Side-chain changes in a minibinder against a bacterial toxin

The starting design is a helical minibinder of 74 residues that sits against its target, a bacterial toxin, mainly through its first and third helices. All structures and binding effects described here are computed predictions rather than measurements.

Target sequence: MTRWDPEKNKRLKRGRGVSFEELMAAEVLVECEHPVRHNQGMLLVLLNDYVWVIPFVDDGGEMFLKTAFPSRKYTKRLLRGESL

Starting design: SDAENMDPDEAEAQQWLIKLDIQQVIKKAQAKGDEKKVEKAKKLMAKFQAAVKSGKFKKEMEKLDAELDKIFNQ

Computed backbone of the complex, before any changes:
Amino acid sequence: MTRWDPEKNKRLKRGRGVSFEELMAAEVLVECEHPVRHNQGMLLVLLNDYVWVIPFVDDGGEMFLKTAFPSRKYTKRLLRGESL
Amino acid sequence: SDAENMDPDEAEAQQWLIKLDIQQVIKKAQAKGDEKKVEKAKKLMAKFQAAVKSGKFKKEMEKLDAELDKIFNQ
């Protein structure tokens, strides 16, 4: 089960043109764990020709999505056929 | 400027992404026996950790990321 702050989702859609719903429906490229905090991680997804980074907290098997931002760095790596 | 207006959750994520990238470079370079790249990546890790400890990561982020990109693509 995946959750998020509805007000954050509205700001995200208005400001960056994507919603958490759209990001969760996008192709997942990578999921990685936080290097220090074991209950946190990141999803990297492909949406609208960009790689988007979605940090999250995992609490008892539920993901809470904190934010989302596009990454030119990871988009370039993907286009070059490099590992993310 | 831009780093100061950045979403706190985004700033935190950018910080750990750089750390993960540096760790990945170190592990891959060690596996290949590329001792010069290992040394470069470890020095970059130290610079990153100093920037975080001194509260200057947001100011240093783009510079650290550029140095990392040069090492990562070698």

In the middle of the binder's helix 1, Ala13, Gln14, Trp16 and Leu17 cover a largely nonpolar target surface that includes Pro35, Met42, Val53, Pro55, Phe69 and Tyr74. Around it, acidic binder residues meet basic ones on the target. Binder Asp7, Asp9, Glu10 and Glu12 pair with target Lys8, Lys66, Arg16 and Arg37, respectively, while binder Asp21 pairs with target Lys73 and Arg77. From helix 3, binder Asp65 also reaches target Lys73, and binder Phe72 rests against target Arg77.

Each candidate carries binder mutations made on the working design, meaning the best design so far, and is compared with it.

1. With glutamine 14 to arginine and aspartate 69 to glutamate, the candidate is predicted to be a far stronger binder than the starting design. In helix 3, binder Asp69 has no lasting contact, but the longer Glu69 lies against target Lys73 and forms salt bridges with target Arg77 and Arg80. Position 14 touches target Phe69 either way. Glutamate's extra reach is a plausible explanation, though neither mutation is tested alone. Both enter the working design.

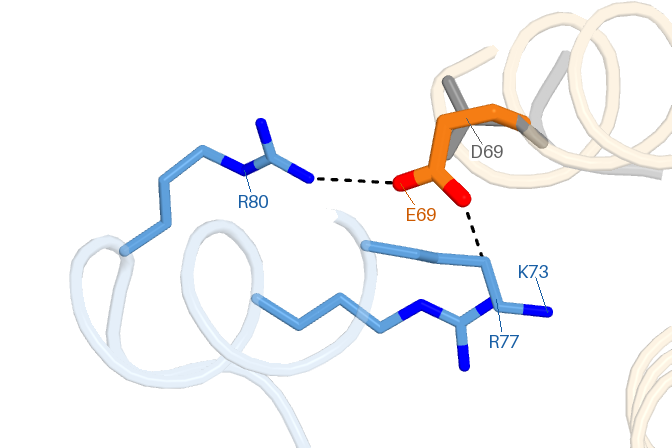
Aspartate 69 to glutamate, with the old side chain in gray, the new one in orange, and target Lys73, Arg77 and Arg80 in blue. Dashes in these pictures mark polar contacts in a single prediction; the text follows the consensus of the predictions, so the two can differ.

2. This candidate combines aspartate 7 to histidine with arginine 14 to glutamate, and the computed verdict is strongly destabilizing for binding. In a binder loop, His7 gives up aspartate's salt bridge to target Lys8 and hydrogen bond to target Thr67. Binder Glu14 still meets target Phe69, but with the charge reversed. Either change could be costly, and neither is kept.

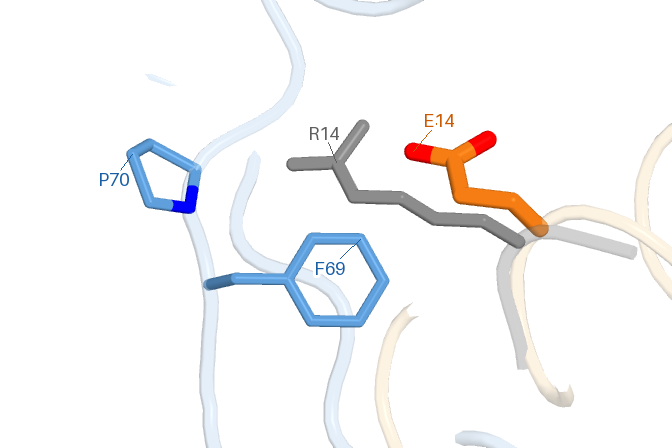
Arginine 14 to glutamate, beside target Phe69 and Pro70.

3. For arginine 14 to asparagine with phenylalanine 72 to glutamine, predicted binding moves sharply downward. The original side chains lie against target Phe69 and against target Arg77 and Glu82, respectively. The candidate cannot be placed reliably on the target, so there are no new contacts to explain the loss. It is set aside.

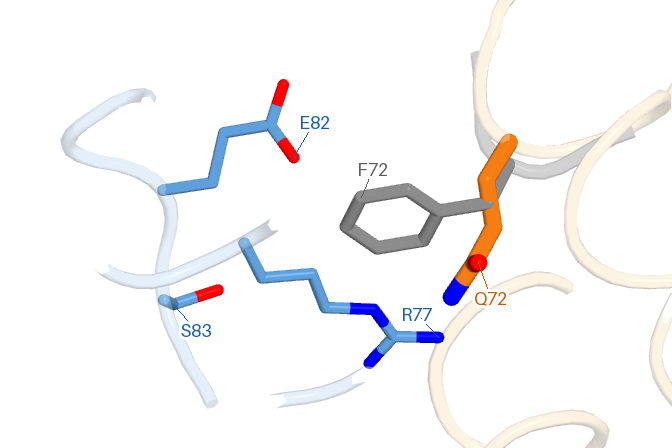
Phenylalanine 72 to glutamine, overlaid on the earlier design's pose, with target Arg77, Glu82 and Ser83.

4. Changing aspartate 21 to tryptophan brings a decline in modelled binding. The large ring lies against target Lys73, Tyr74 and Arg77 and still hydrogen-bonds to the tyrosine, but aspartate's salt bridges disappear. Charge pairing appears to be worth more than added bulk at this basic patch, and the binder keeps Asp21.

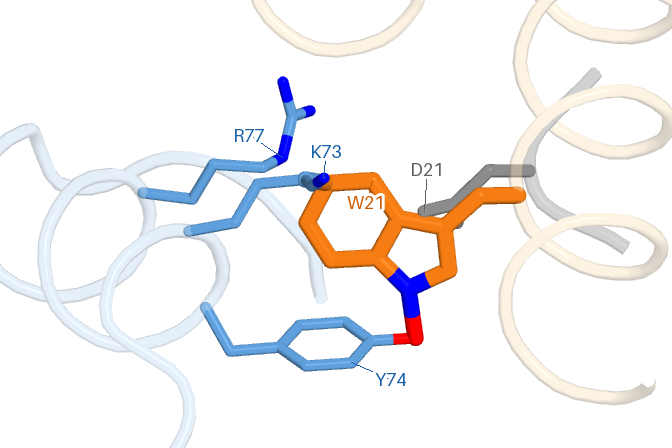
Aspartate 21 to tryptophan, with target Lys73, Tyr74 and Arg77.

5. With the working design as the baseline, phenylalanine 72 to arginine raises predicted affinity. Binder Arg72 still leans on target Arg77, and it adds a salt bridge to target Glu82 and a hydrogen bond to the backbone of target Ser83. These seem to outweigh both the nearby positive charge and the loss of a hydrogen bond from binder Lys28 to that serine. The mutation is carried forward.

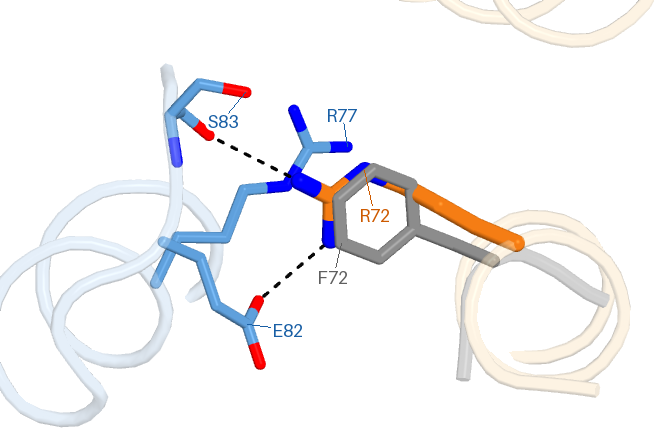
Phenylalanine 72 to arginine, with target Arg77, Glu82 and Ser83.

6. Against the working design, the candidate with arginine 14 to phenylalanine and glutamine 24 to tryptophan is expected to be a far weaker binder. Binder Trp24 gains packing against target Cys32 and Leu84. However, binder Phe14 only grazes target Phe69 and lacks the hydrogen bond that arginine makes here to the backbone of target Pro70. The harm cannot be assigned to one mutation, and both are dropped.

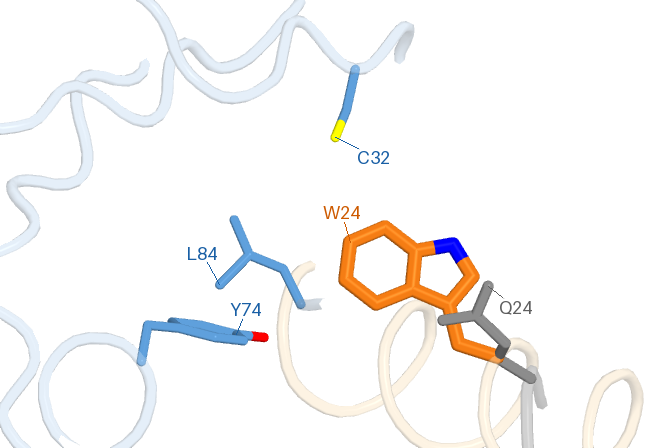
Glutamine 24 to tryptophan, with target Cys32, Tyr74 and Leu84.

7. The mutations are aspartate 65 to glycine and arginine 72 to aspartate, and the predicted effect is destabilizing for binding. Neither new residue holds a contact, so the salt bridges from these positions to target Lys73 and Glu82 vanish. Glycine also tends to loosen a helix, which may add to the cost. The working design stays as it is.

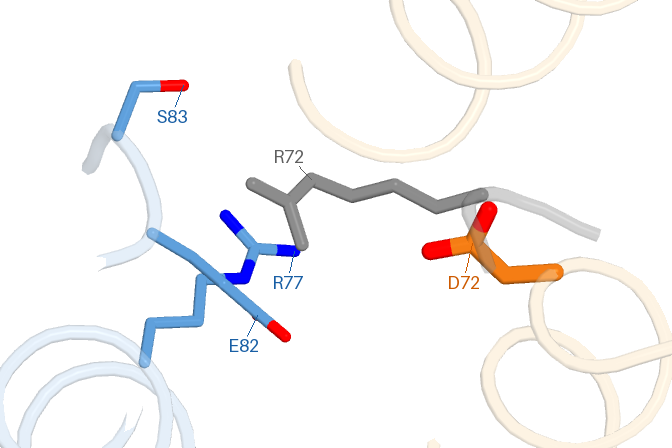
Arginine 72 to aspartate, with target Arg77, Glu82 and Ser83.

8. Glutamate 10 to isoleucine with tryptophan 16 to asparagine sends computed binding steeply downward. In the working design, Glu10 pairs with target Arg16, and Trp16 covers target His34, Gly41 and Met42. Removing a charge and a broad ring together could undermine helix 1's hold, but the modelled placement is too uncertain to show this. Neither mutation is kept.

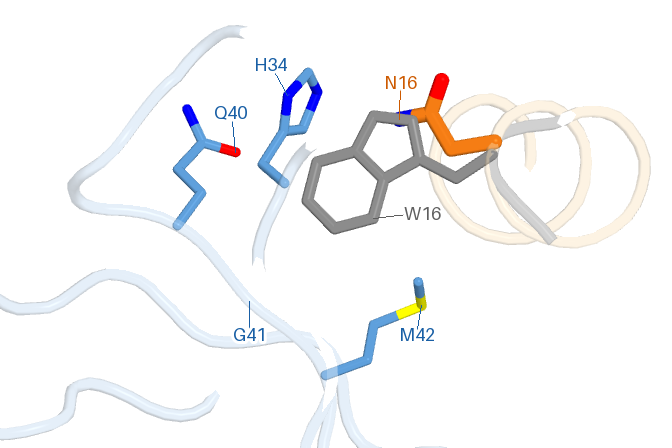
Tryptophan 16 to asparagine, overlaid on the earlier design's pose, with target His34, Gln40, Gly41 and Met42.

9. Changing arginine 14 to glutamine and aspartate 65 to asparagine leaves predicted binding about the same. Binder Gln14 stays against target Phe69, while binder Asn65 replaces the salt bridge to target Lys73 with a hydrogen bond. Unless opposing effects cancel, neither original charge seems essential. With no clear gain, the working design stands.

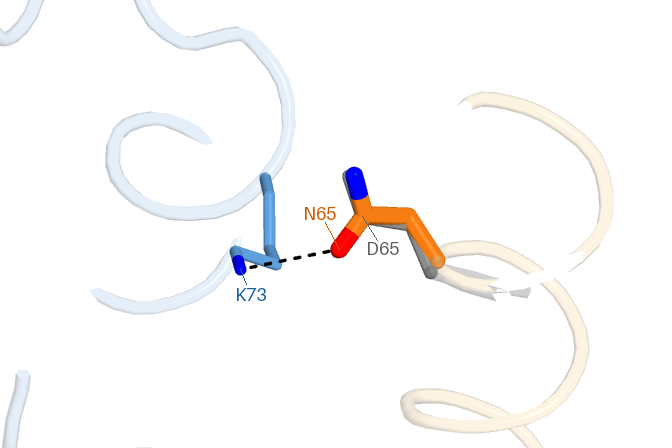
Aspartate 65 to asparagine, beside target Lys73.

10. Relative to the working design, tryptophan 16 to methionine with valine 25 to isoleucine raises modelled affinity. Binder Met16 keeps contact with target His34 and Met42 and touches target Pro35 in place of Gly41. Its flexible chain may follow this surface better. Position 25 has no lasting target contact before or after, though an effect within the binder cannot be excluded. Both mutations are carried forward.

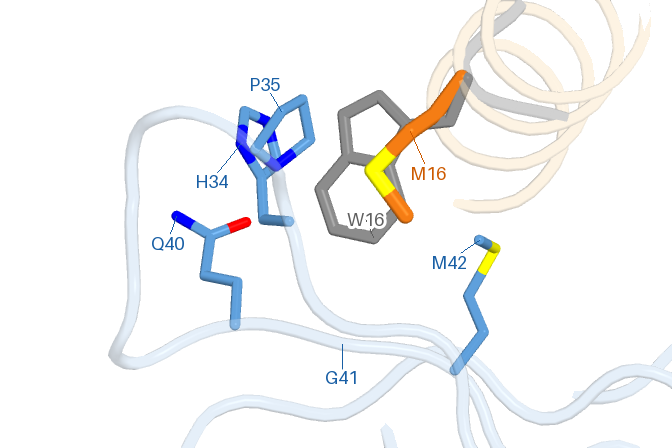
Tryptophan 16 to methionine, with target His34, Pro35, Gln40, Gly41 and Met42.

11. The candidate with arginine 72 to tyrosine is predicted to be a weaker binder than the working design. Tyrosine lies against target Arg77 and Glu82 and hydrogen-bonds to the glutamate, but the salt bridge and the bond to target Ser83's backbone are gone. A neutral hydroxyl seems an incomplete substitute for arginine's charged tip, so the binder retains Arg72.

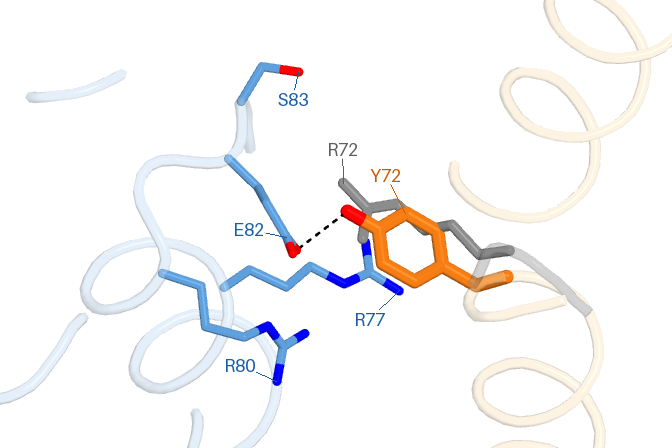
Arginine 72 to tyrosine, with target Arg77, Arg80, Glu82 and Ser83.

12. Here the mutation is glutamate 10 to phenylalanine, and the computed verdict is strongly destabilizing for binding. The ring preserves contact with target Phe69 but cannot form the salt bridge to target Arg16. The binder shifts, and its Ala13, Arg14 and Met16 each lose packing. This suggests that the salt bridge helps position helix 1, and the glutamate stays.

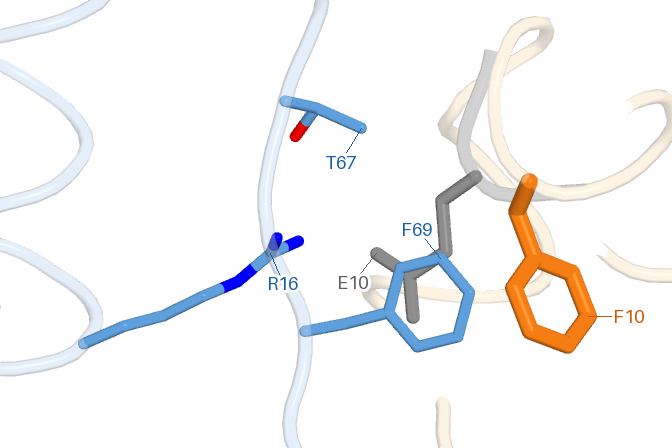
Glutamate 10 to phenylalanine, with target Arg16, Thr67 and Phe69.

13. For arginine 14 to aspartate, the direction of predicted binding is sharply downward. The short acidic side chain loses contact with target Phe69, and the binder moves, giving up some packing against target Pro35, Met42 and Tyr74. Since glutamine appears tolerated in candidate 9, short reach or negative charge is a likelier cause than the missing positive charge. The mutation is discarded.

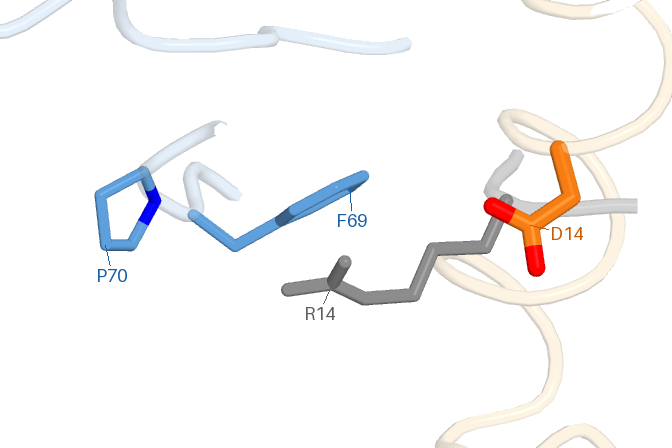
Arginine 14 to aspartate, with target Phe69 and Pro70.

14. Changing aspartate 9 to isoleucine produces essentially no change in modelled binding. In the working design, Asp9 touches target Lys66 without the salt bridge seen at the start, so there may be little to lose. Isoleucine keeps that contact and adds target Pro55, while binder Ala13 parts from target Met42. The mutation is not adopted.

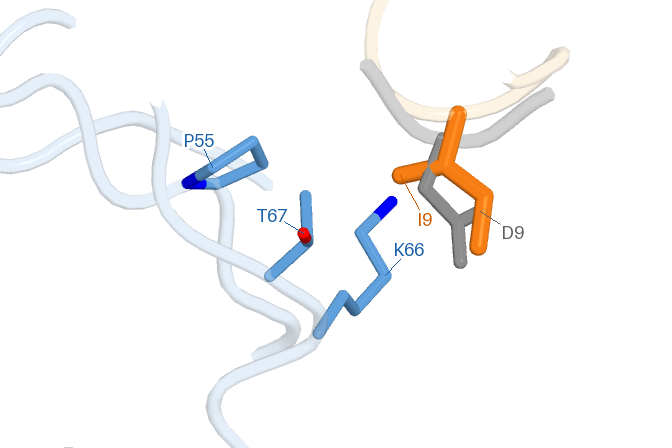
Aspartate 9 to isoleucine, with target Pro55, Lys66 and Thr67.

15. Taking the working design as the baseline, glutamate 10 to methionine with glutamate 69 to glutamine greatly lowers predicted affinity. Binder Met10 still touches target Phe69 but cannot pair with target Arg16, and binder Gln69 lets go of target Lys73, Arg77 and Arg80. The binder also shifts. Losing charge pairs at both ends of the interface is the likely cause, though each mutation's share is unknown. Both glutamates remain.

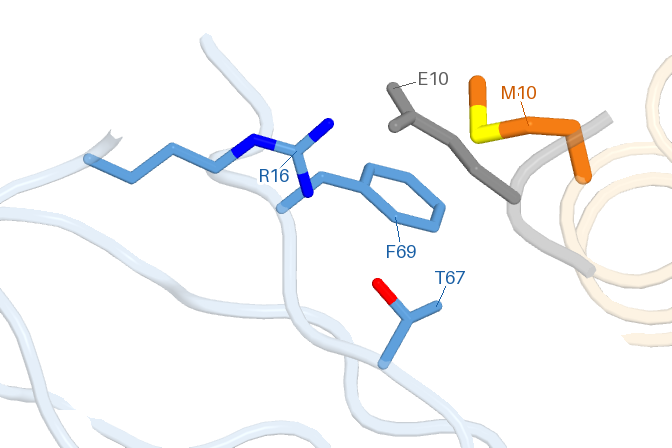
Glutamate 10 to methionine, with target Arg16, Thr67 and Phe69.

16. With glutamate 10 to tyrosine and methionine 16 to leucine, the candidate is expected to bind far more weakly than the working design. Leucine meets the same target residues as methionine, whereas tyrosine keeps target Phe69 but forfeits the salt bridge to target Arg16. The resemblance to candidate 12 points to position 10, without proving leucine harmless. Neither mutation goes forward.

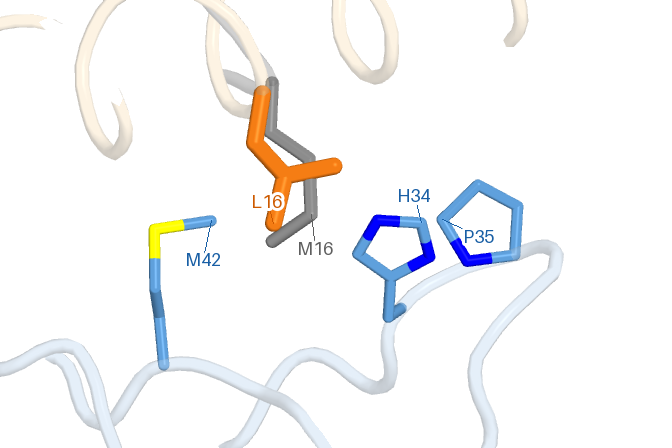
Methionine 16 to leucine, with target His34, Pro35 and Met42.

17. This candidate carries arginine 72 to glutamine, which is computed to be strongly destabilizing for binding. Glutamine hydrogen-bonds to target Arg77 but loses the packing there, along with the links to target Glu82 and Ser83. That again suggests a need for arginine's reach and charge, although the contacts do not explain why the loss is larger than in candidate 7. The arginine is retained.

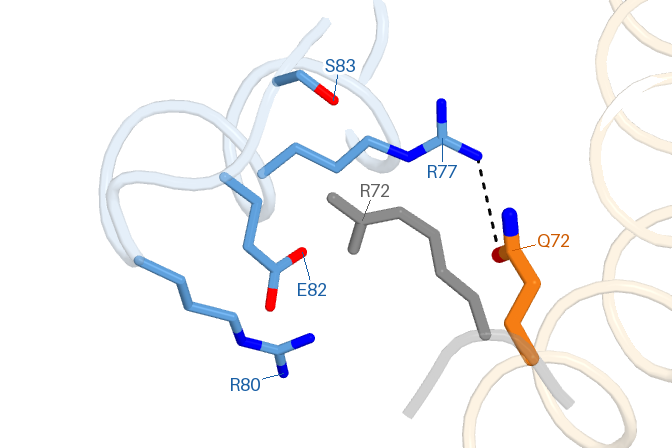
Arginine 72 to glutamine, with target Arg77, Arg80, Glu82 and Ser83.

18. Isoleucine 18 to leucine moves predicted binding in no clear direction. Binder Ile18 only brushes target Lys73, and leucine makes no lasting contact, consistent with a peripheral position. Elsewhere, binder Leu17 and Leu20 gain packing while binder Met16 loses some. The working design is unchanged.

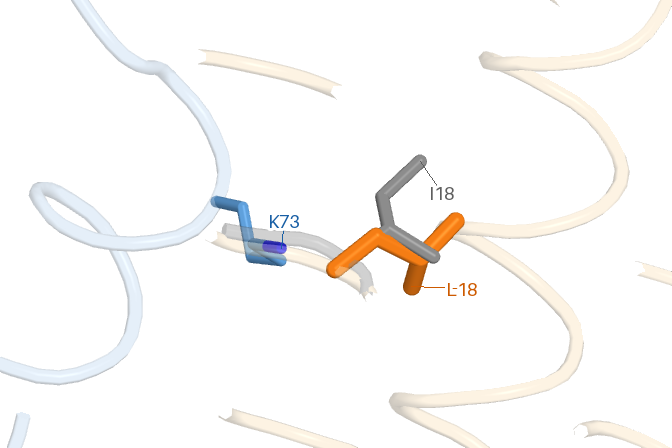
Isoleucine 18 to leucine, with target Lys73.

The best design overall is candidate 10, which has a confidently modelled interface and is predicted to bind far better than the start. It carries glutamine 14 to arginine, tryptophan 16 to methionine, valine 25 to isoleucine, aspartate 69 to glutamate and phenylalanine 72 to arginine.

Final design: SDAENMDPDEAEARQMLIKLDIQQIIKKAQAKGDEKKVEKAKKLMAKFQAAVKSGKFKKEMEKLDAELEKIRNQ

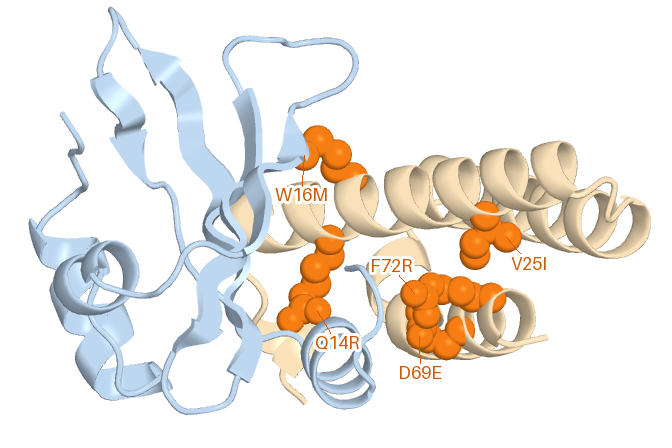
The whole final complex, with the target in pale blue, the binder in pale orange and the side chains that differ from the start as orange spheres.

Against this target, the predictions favor a nonpolar center flanked by well-placed charges. Binder Ala13, Met16 and Leu17 form that center around target Met42, although methionine's benefit is seen only together with binder Ile25. Binder position 14 appears to suit a long, polar, nonacidic side chain, arginine or probably glutamine, against target Phe69.

Around the center, the predictions favor binder Glu10 facing target Arg16, binder Asp21 facing target Lys73 and Arg77, and binder Arg72 reaching target Glu82 and Ser83. Paired mutations also support binder Glu69 beside target Arg77 and Arg80 and, less firmly, binder Asp7 beside target Lys8. Binder positions 9, 18 and 65 seem more forgiving, accepting isoleucine, leucine and asparagine, respectively. The changes to avoid in the binder are an acid at position 14, a neutral or acidic replacement for Arg72, and hydrophobic bulk in place of the salt-bridging acids at positions 10 and 21.